Engineer: The target is the sulfurtransferase TusA from Alphaproteobacteria. Its site is a helix rich in lysine and arginine, with a neighboring strand and loops, and the binder is an antibody Fv.

The target sequence is: MSAILYDLRGLKCPLPVLKTRRKMSSLPKGALIRVETTDPLAGIDIPHFCSEDGHELIEAEKTEAGHRFLIRKG

The starting heavy and light chains are: VH: EVQLVQSGAEVKKPGSSVKVSCKASGYTDDDEEESWVRQAPGQGLEWMGVIFPKSGNTNYAQKFQGRVTITADESTSTAYMELSSLRSEDTAVYYCARLEDNSKEDRYYWGQGTLVTVSS VL: NFMLTQPHSVSESPGKTVTISCTRSSGSIRGGLVQWYQQRPGSAPTTVIYENDGRTSGVPDRFSGSIDSSSNSASLTISGLKTEDEADYYCQSEGTSMKAWVFGGGTKLTVL

Backbone model:
Amino acid sequence: MSAILYDLRGLKCPLPVLKTRRKMSSLPKGALIRVETTDPLAGIDIPHFCSEDGHELIEAEKTEAGHRFLIRKG
Amino acid sequence: EVQLVQSGAEVKKPGSSVKVSCKASGYTDDDEEESWVRQAPGQGLEWMGVIFPKSGNTNYAQKFQGRVTITADESTSTAYMELSSLRSEDTAVYYCARLEDNSKEDRYYWGQGTLVTVSS
Amino acid sequence: NFMLTQPHSVSESPGKTVTISCTRSSGSIRGGLVQWYQQRPGSAPTTVIYENDGRTSGVPDRFSGSIDSSSNSASLTISGLKTEDEADYYCQSEGTSMKAWVFGGGTKLTVL
Repeated sequence: MSAILYDLRGLKCPLPVLKTRRKMSSLPKGALIRVETTDPLAGIDIPHFCSEDGHELIEAEKTEAGHRFLIRKG
Repeated sequence: EVQLVQSGAEVKKPGSSVKVSCKASGYTDDDEEESWVRQAPGQGLEWMGVIFPKSGNTNYAQKFQGRVTITADESTSTAYMELSSLRSEDTAVYYCARLEDNSKEDRYYWGQGTLVTVSS
Repeated sequence: NFMLTQPHSVSESPGKTVTISCTRSSGSIRGGLVQWYQQRPGSAPTTVIYENDGRTSGVPDRFSGSIDSSSNSASLTISGLKTEDEADYYCQSEGTSMKAWVFGGGTKLTVL
């Protein structure tokens, strides 16, 4: 089960969600992406984006520096 | 460091098709998108469509739906834009533009342009 | 879909500052990443600003991009204008629900 790694640490709102959406538009249905962020707002924005765009948020983990998300393309 | 080199200028008759190539060099493995944009003489930039080479997904501007086909050959790092049923108003410079998504310092690179002249 | 509206032309003297606006007609300007392209006569466009305010490597720091949610617009600001800045400038964004680019109509910058 191989996920694409997408490091968005250091980026601030609205970049994490907009860059995730753009990256995911290139992915086929069922693909996995692992997104890392440090902006506190990404903890709200990424889950909301997944719900809005119909993607499965498999994991959302708080890290020392921010968050890590595992998302399946819907 | 990415260079996009497009095929040469073409002169076409109305009703025919044109296929323009765009070859990338210095390319990395990152997921990328490639857009095709045209510019008629004295006019602004007009987006035609996009391909995501890794997935093969495409999206075309409604104006060109049914006439444009964008394809990619990953083995040669080359993408193609084919426009059919050409009209005189399709005379333009055609550009490829590619995103190199480096997560934090993305860059859009442009090819040099390909003049397509449609004349009777 | 939406449109991006730019002034048709702007002009200013060398050494001064100019701001080129890019107003989105529907939906929030923050809903898509904004790029700015420079095009000199006879040449392909080049990217000067990416992702709202990122400056492309090699572009002088007198070029800057910004977003204003209250006016629903993006701006390209060029300070310390030089004659080599004379070019056409295009903004571009993409819709959040579509993988499509939208270009502004372009702005001709004249440095007098």

Analyst: All structures and changes in binding here are computational predictions, unconfirmed by measurement. Numbering runs sequentially along each chain and follows no antibody scheme. Each mutant is compared with the template, the best design so far.

Engineer: What happens with heavy leucine 99 to lysine plus light leucine 33 to glutamate? The leucines rest against target Arg22 and Leu18, respectively.

Analyst: The mutant is strongly disfavored by the calculation, and its position on the target is uncertain. Charges may suit these packing positions poorly, but neither substitution can be blamed alone.

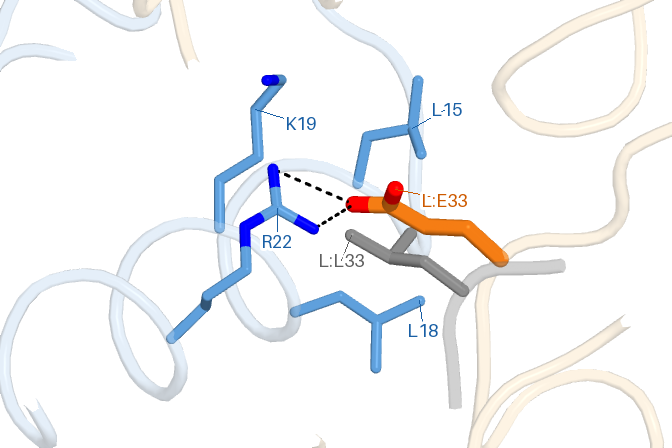
Light leucine 33 to glutamate, old side chain gray and new orange, with target Leu15, Leu18, Lys19 and Arg22 in blue. Only one of the repeated predictions is pictured each time, with dashes for its possible hydrogen bonds; a bond that most other predictions lack is treated as absent in the text.

Engineer: And light leucine 33 to phenylalanine, alone, at that contact with target Leu18?

Analyst: It ranks far lower. The ring reaches target Leu15, Leu18, Lys19 and Arg22, but light Arg30 loses its packing with target Pro14, as does light Glu51 with target Lys19. The extra bulk probably displaces its neighbors.

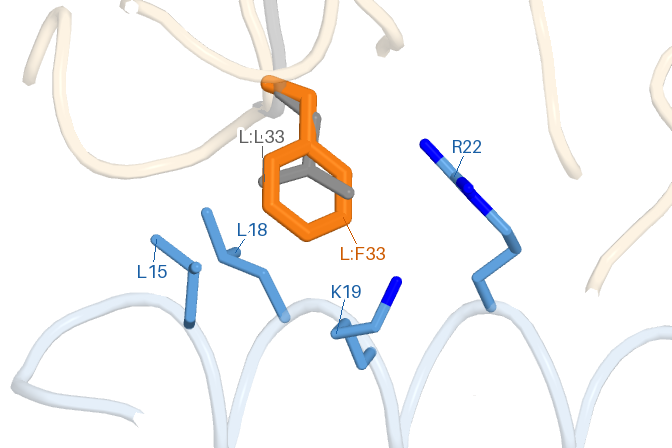
Light leucine 33 to phenylalanine, with target Leu15, Leu18, Lys19 and Arg22.

Engineer: Heavy Leu99 lies against target Arg22. What about heavy leucine 99 to aspartate?

Analyst: That is far inferior by the score, with no reliable placement of the antibody. An acid could pair with arginine in principle, but leucine's nonpolar surface seems to matter more here.

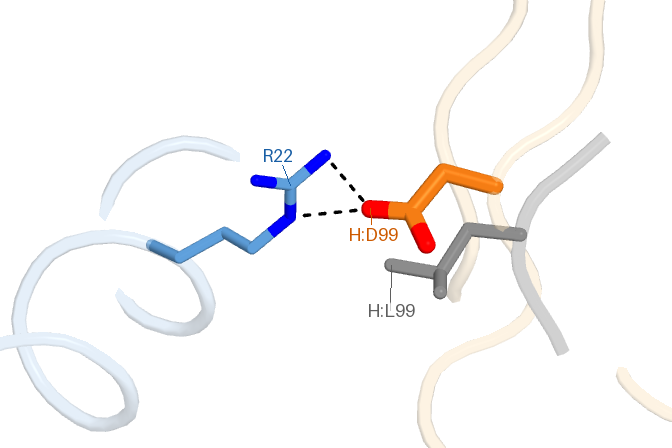
Heavy leucine 99 to aspartate, with target Arg22.

Engineer: How about heavy aspartate 101 to asparagine with light glycine 32 to proline?

Analyst: Heavy Asp101 packs against and hydrogen-bonds to target Tyr6 and forms a salt bridge with target Lys23, while light Gly32 grazes target Leu18. The pair is predicted to be highly deleterious, and no dependable complex emerges. Losing the charge or constraining the light-chain loop could each be responsible.

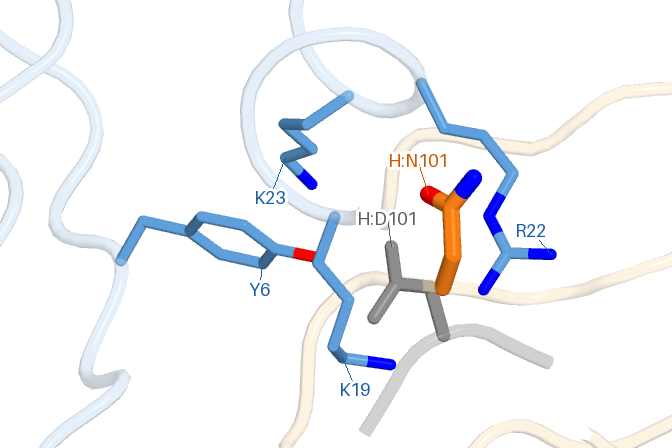
Heavy aspartate 101 to asparagine, with target Tyr6, Lys19, Arg22 and Lys23.

Engineer: What does heavy lysine 104 to tyrosine do?

Analyst: The lysine lies along target Asp7, Leu8 and Leu11, forming a salt bridge with Asp7 and a hydrogen bond to the Arg9 backbone. The mutant ranks lower. Tyrosine finds no lasting contact, and heavy Ser103 loses its packing with target Tyr6 and its hydrogen bonds to target Asp7 and Lys19. The lysine probably anchors this stretch of CDR-H3.

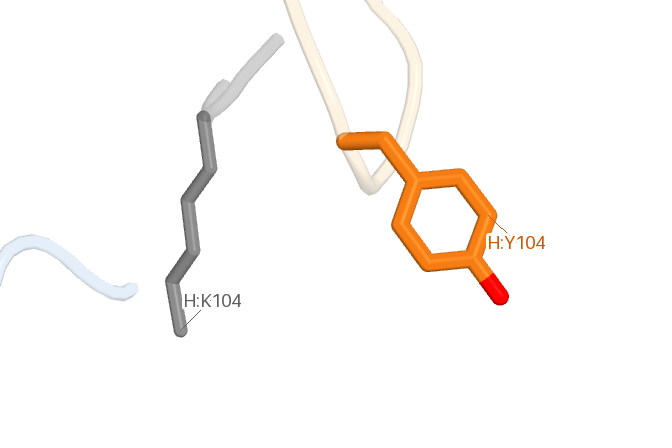
Heavy lysine 104 to tyrosine, with the old binder laid onto the new pose and no target residue near enough to draw.

Engineer: Heavy Tyr108 hydrogen-bonds to target Arg22. How does heavy tyrosine 108 to aspartate fare?

Analyst: It is disfavored by the calculation. The aspartate keeps no consistent hold on the target, although heavy Asp101 gains a salt bridge to target Lys19. The short side chain may lack the ring's reach or its support for the loop.

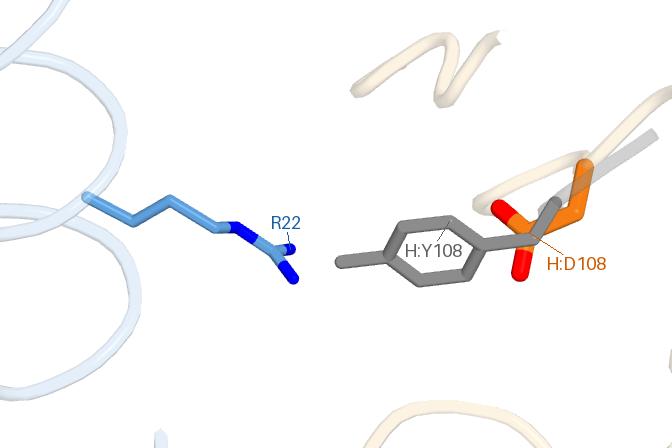
Heavy tyrosine 108 to aspartate, with target Arg22.

Engineer: And heavy phenylalanine 52 to tyrosine, where CDR-H2 meets target Ser25 and Ser26?

Analyst: It is predicted to be beneficial and becomes the template. The ring covers the same serines, so the contacts don't explain the gain, though a hydroxyl may suit this polar patch.

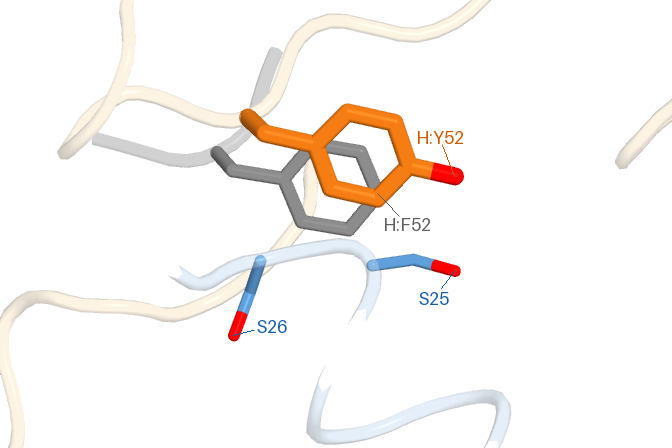
Heavy phenylalanine 52 to tyrosine, with target Ser25 and Ser26.

Engineer: In this template, light Leu33 sits against target Leu15, Leu18 and Arg22. What does light leucine 33 to phenylalanine do here?

Analyst: It again ranks far lower, this time without a trustworthy docked arrangement. That fits a space too tight for the ring.

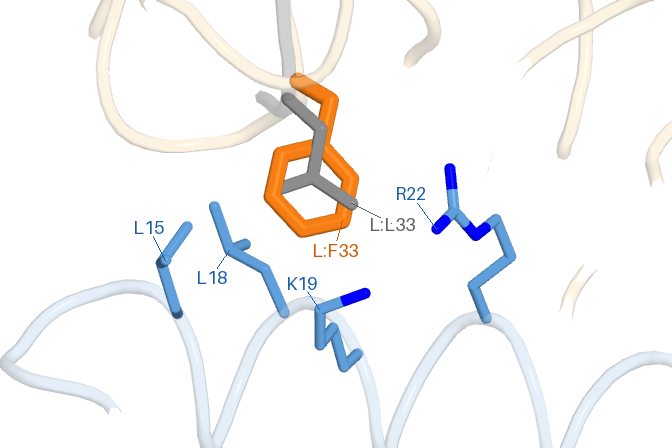
Light leucine 33 to phenylalanine, beside target Leu15, Leu18, Lys19 and Arg22.

Engineer: What about heavy lysine 54 to leucine with light glycine 31 to asparagine? The old residues only brush target Ser26 and Leu18, respectively.

Analyst: The mutant is superior by the score, and both substitutions enter the template. Heavy Leu54 lightly touches target Ser26, Leu27 and Pro28, while light Asn31 still just skims target Leu18. Leucine may suit that partly nonpolar loop, but the two effects cannot be separated.

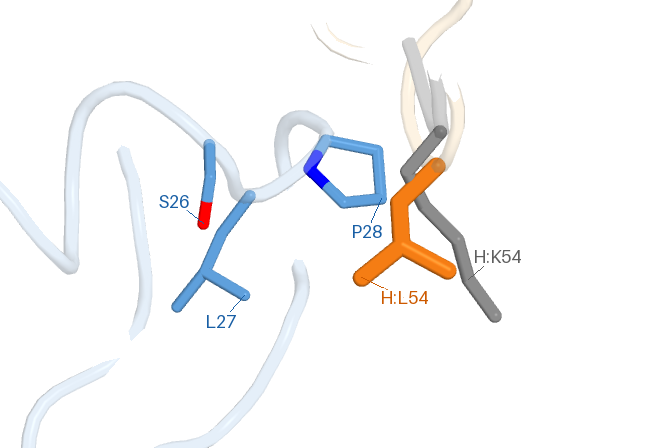
Heavy lysine 54 to leucine, with target Ser26, Leu27 and Pro28.

Engineer: Back at the packing against target Arg22, how does heavy leucine 99 to glutamine do?

Analyst: It is inferior by the score. Glutamine hardly reaches the arginine. As with aspartate, a polar side chain seems a poor replacement for leucine's hydrocarbon surface.

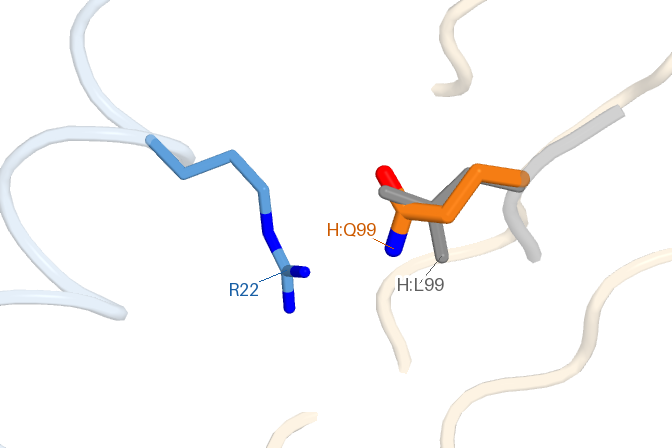
Heavy leucine 99 to glutamine, with target Arg22.

Engineer: And heavy glutamate 32 to isoleucine with light asparagine 31 to isoleucine?

Analyst: The old residues make glancing contact with target Ser26 and Leu18, respectively. The combination is predicted to be deleterious. Heavy Ile32 has no stable contact, and light Ile31 remains marginal against target Leu18. Removing an acid near a basic helix, or exposing nonpolar groups, might account for it.

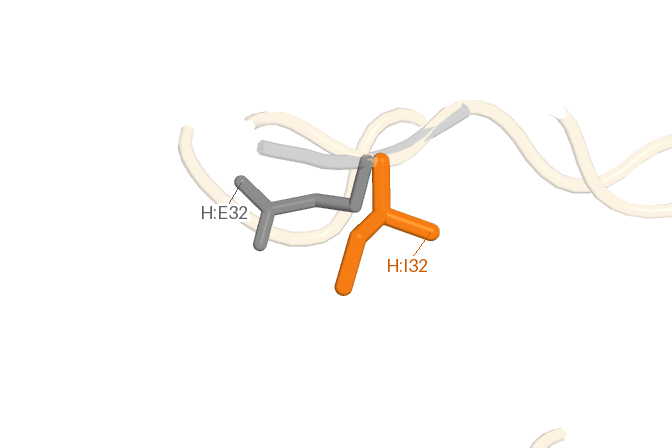
Heavy glutamate 32 to isoleucine, with no target residue near enough to draw.

Engineer: What of heavy serine 55 to methionine together with heavy leucine 99 to aspartate? The serine rests on target Pro28 and the leucine on target Arg22.

Analyst: This mutant is heavily disfavored by the calculation, and its binding geometry is unresolved. The aspartate alone ranks far lower in an earlier template, so it may suffice as the cause. Methionine's effect remains unknown.

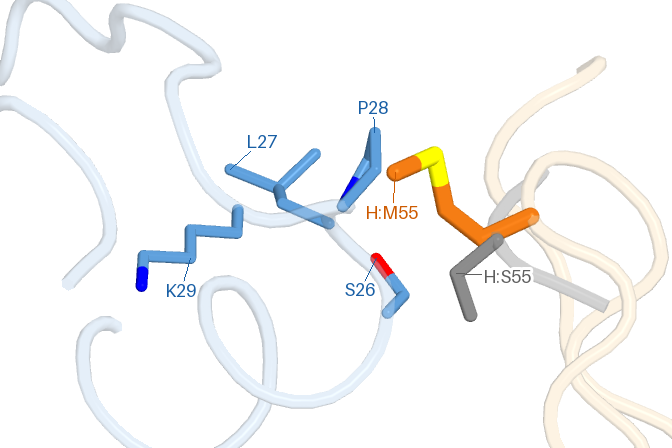
Heavy serine 55 to methionine, laid onto the earlier design's pose, with target Ser26, Leu27, Pro28 and Lys29.

Engineer: How about light asparagine 31 to aspartate, at the fringe of target Leu18?

Analyst: It is predicted to be neutral, so the template keeps asparagine. The contact stays faint, and the added charge apparently has no partner.

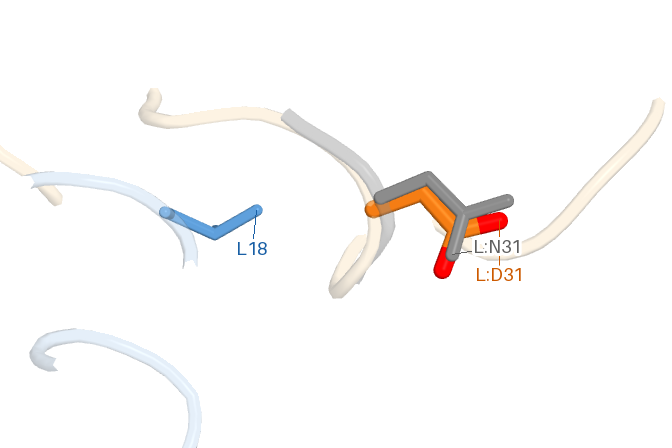
Light asparagine 31 to aspartate, with target Leu18.

Engineer: Heavy Asp106 forms salt bridges with target Lys19 and Arg22. What happens with heavy aspartate 106 to serine?

Analyst: It ranks higher and becomes the template. Serine only grazes target Arg22, the position's salt bridges vanish, and heavy Tyr108 loses its hydrogen bond to that arginine. Those losses don't explain a gain. However, heavy Asp101 and light Glu51 both pair with target Lys19 and Arg22 in this mutant, so another acid may have crowded like charges together.

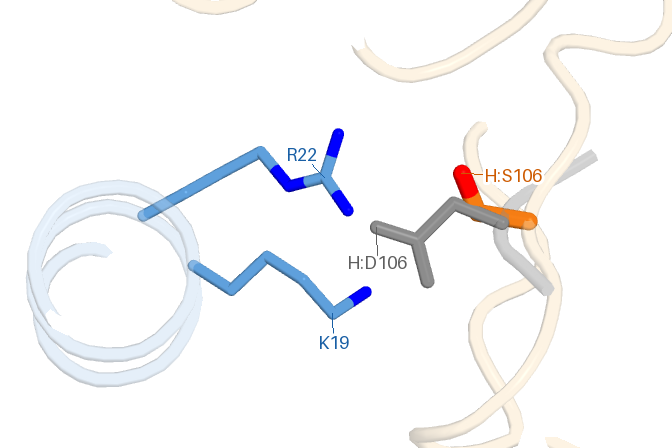
Heavy aspartate 106 to serine, with target Lys19 and Arg22.

Engineer: And light arginine 30 to serine? The arginine leans on target Pro14.

Analyst: It ranks about level, and the template keeps arginine. Serine makes only slight contact with target Pro14 and Leu18, suggesting that the arginine's packing contributes little.

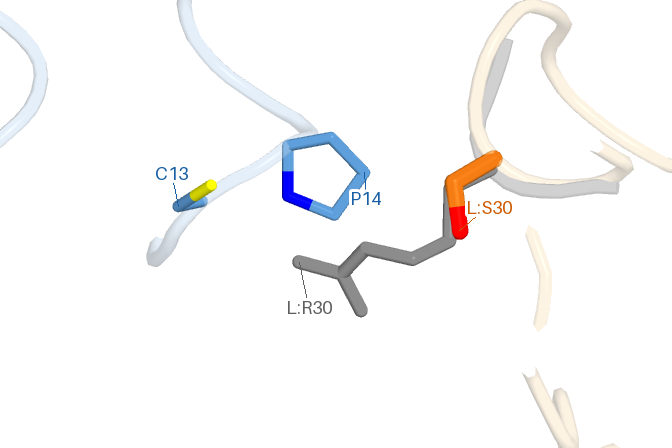
Light arginine 30 to serine, with target Cys13 and Pro14.

Engineer: Which design is best overall?

Analyst: The one carrying heavy Tyr52, Leu54 and Ser106 with light Asn31. It ranks far higher than the start, and its interface is predicted with confidence.

Its sequences are: VH: EVQLVQSGAEVKKPGSSVKVSCKASGYTDDDEEESWVRQAPGQGLEWMGVIYPLSGNTNYAQKFQGRVTITADESTSTAYMELSSLRSEDTAVYYCARLEDNSKESRYYWGQGTLVTVSS VL: NFMLTQPHSVSESPGKTVTISCTRSSGSIRNGLVQWYQQRPGSAPTTVIYENDGRTSGVPDRFSGSIDSSSNSASLTISGLKTEDEADYYCQSEGTSMKAWVFGGGTKLTVL

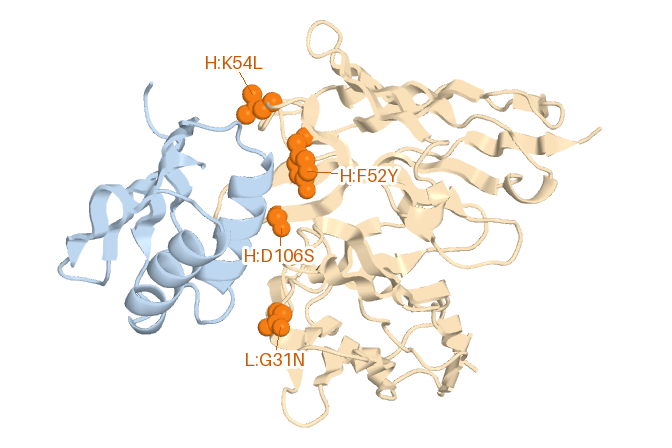
The whole final complex, target pale blue and binder pale orange, with side chains that differ from the start as orange spheres.

Engineer: So what does this target want from a binder?

Analyst: The predictions favor leucine at heavy 99, against target Arg22, and at light 33, against target Leu18, Lys19 and Arg22. Acids at heavy 101 and light 51 pair with those basic residues, and heavy Glu32 pairs with target Lys23, while serine is preferred to another acid at heavy 106. Heavy Lys104 and Ser103 hold the target strand around Tyr6 and Asp7 through charge pairing and hydrogen bonds.

Near the helix's end, tyrosine is favored at heavy 52, over target Ser25 and Ser26. Heavy Leu54, beside target Pro28, is favored jointly with light Asn31. Light 30 tolerates serine, and light 31 aspartate. The predictions argue against polar or charged replacements at heavy 99, phenylalanine at light 33, tyrosine at heavy 104 and aspartate at heavy 108. Even on this basic surface, they favor well-fitted nonpolar packing over simply adding acids.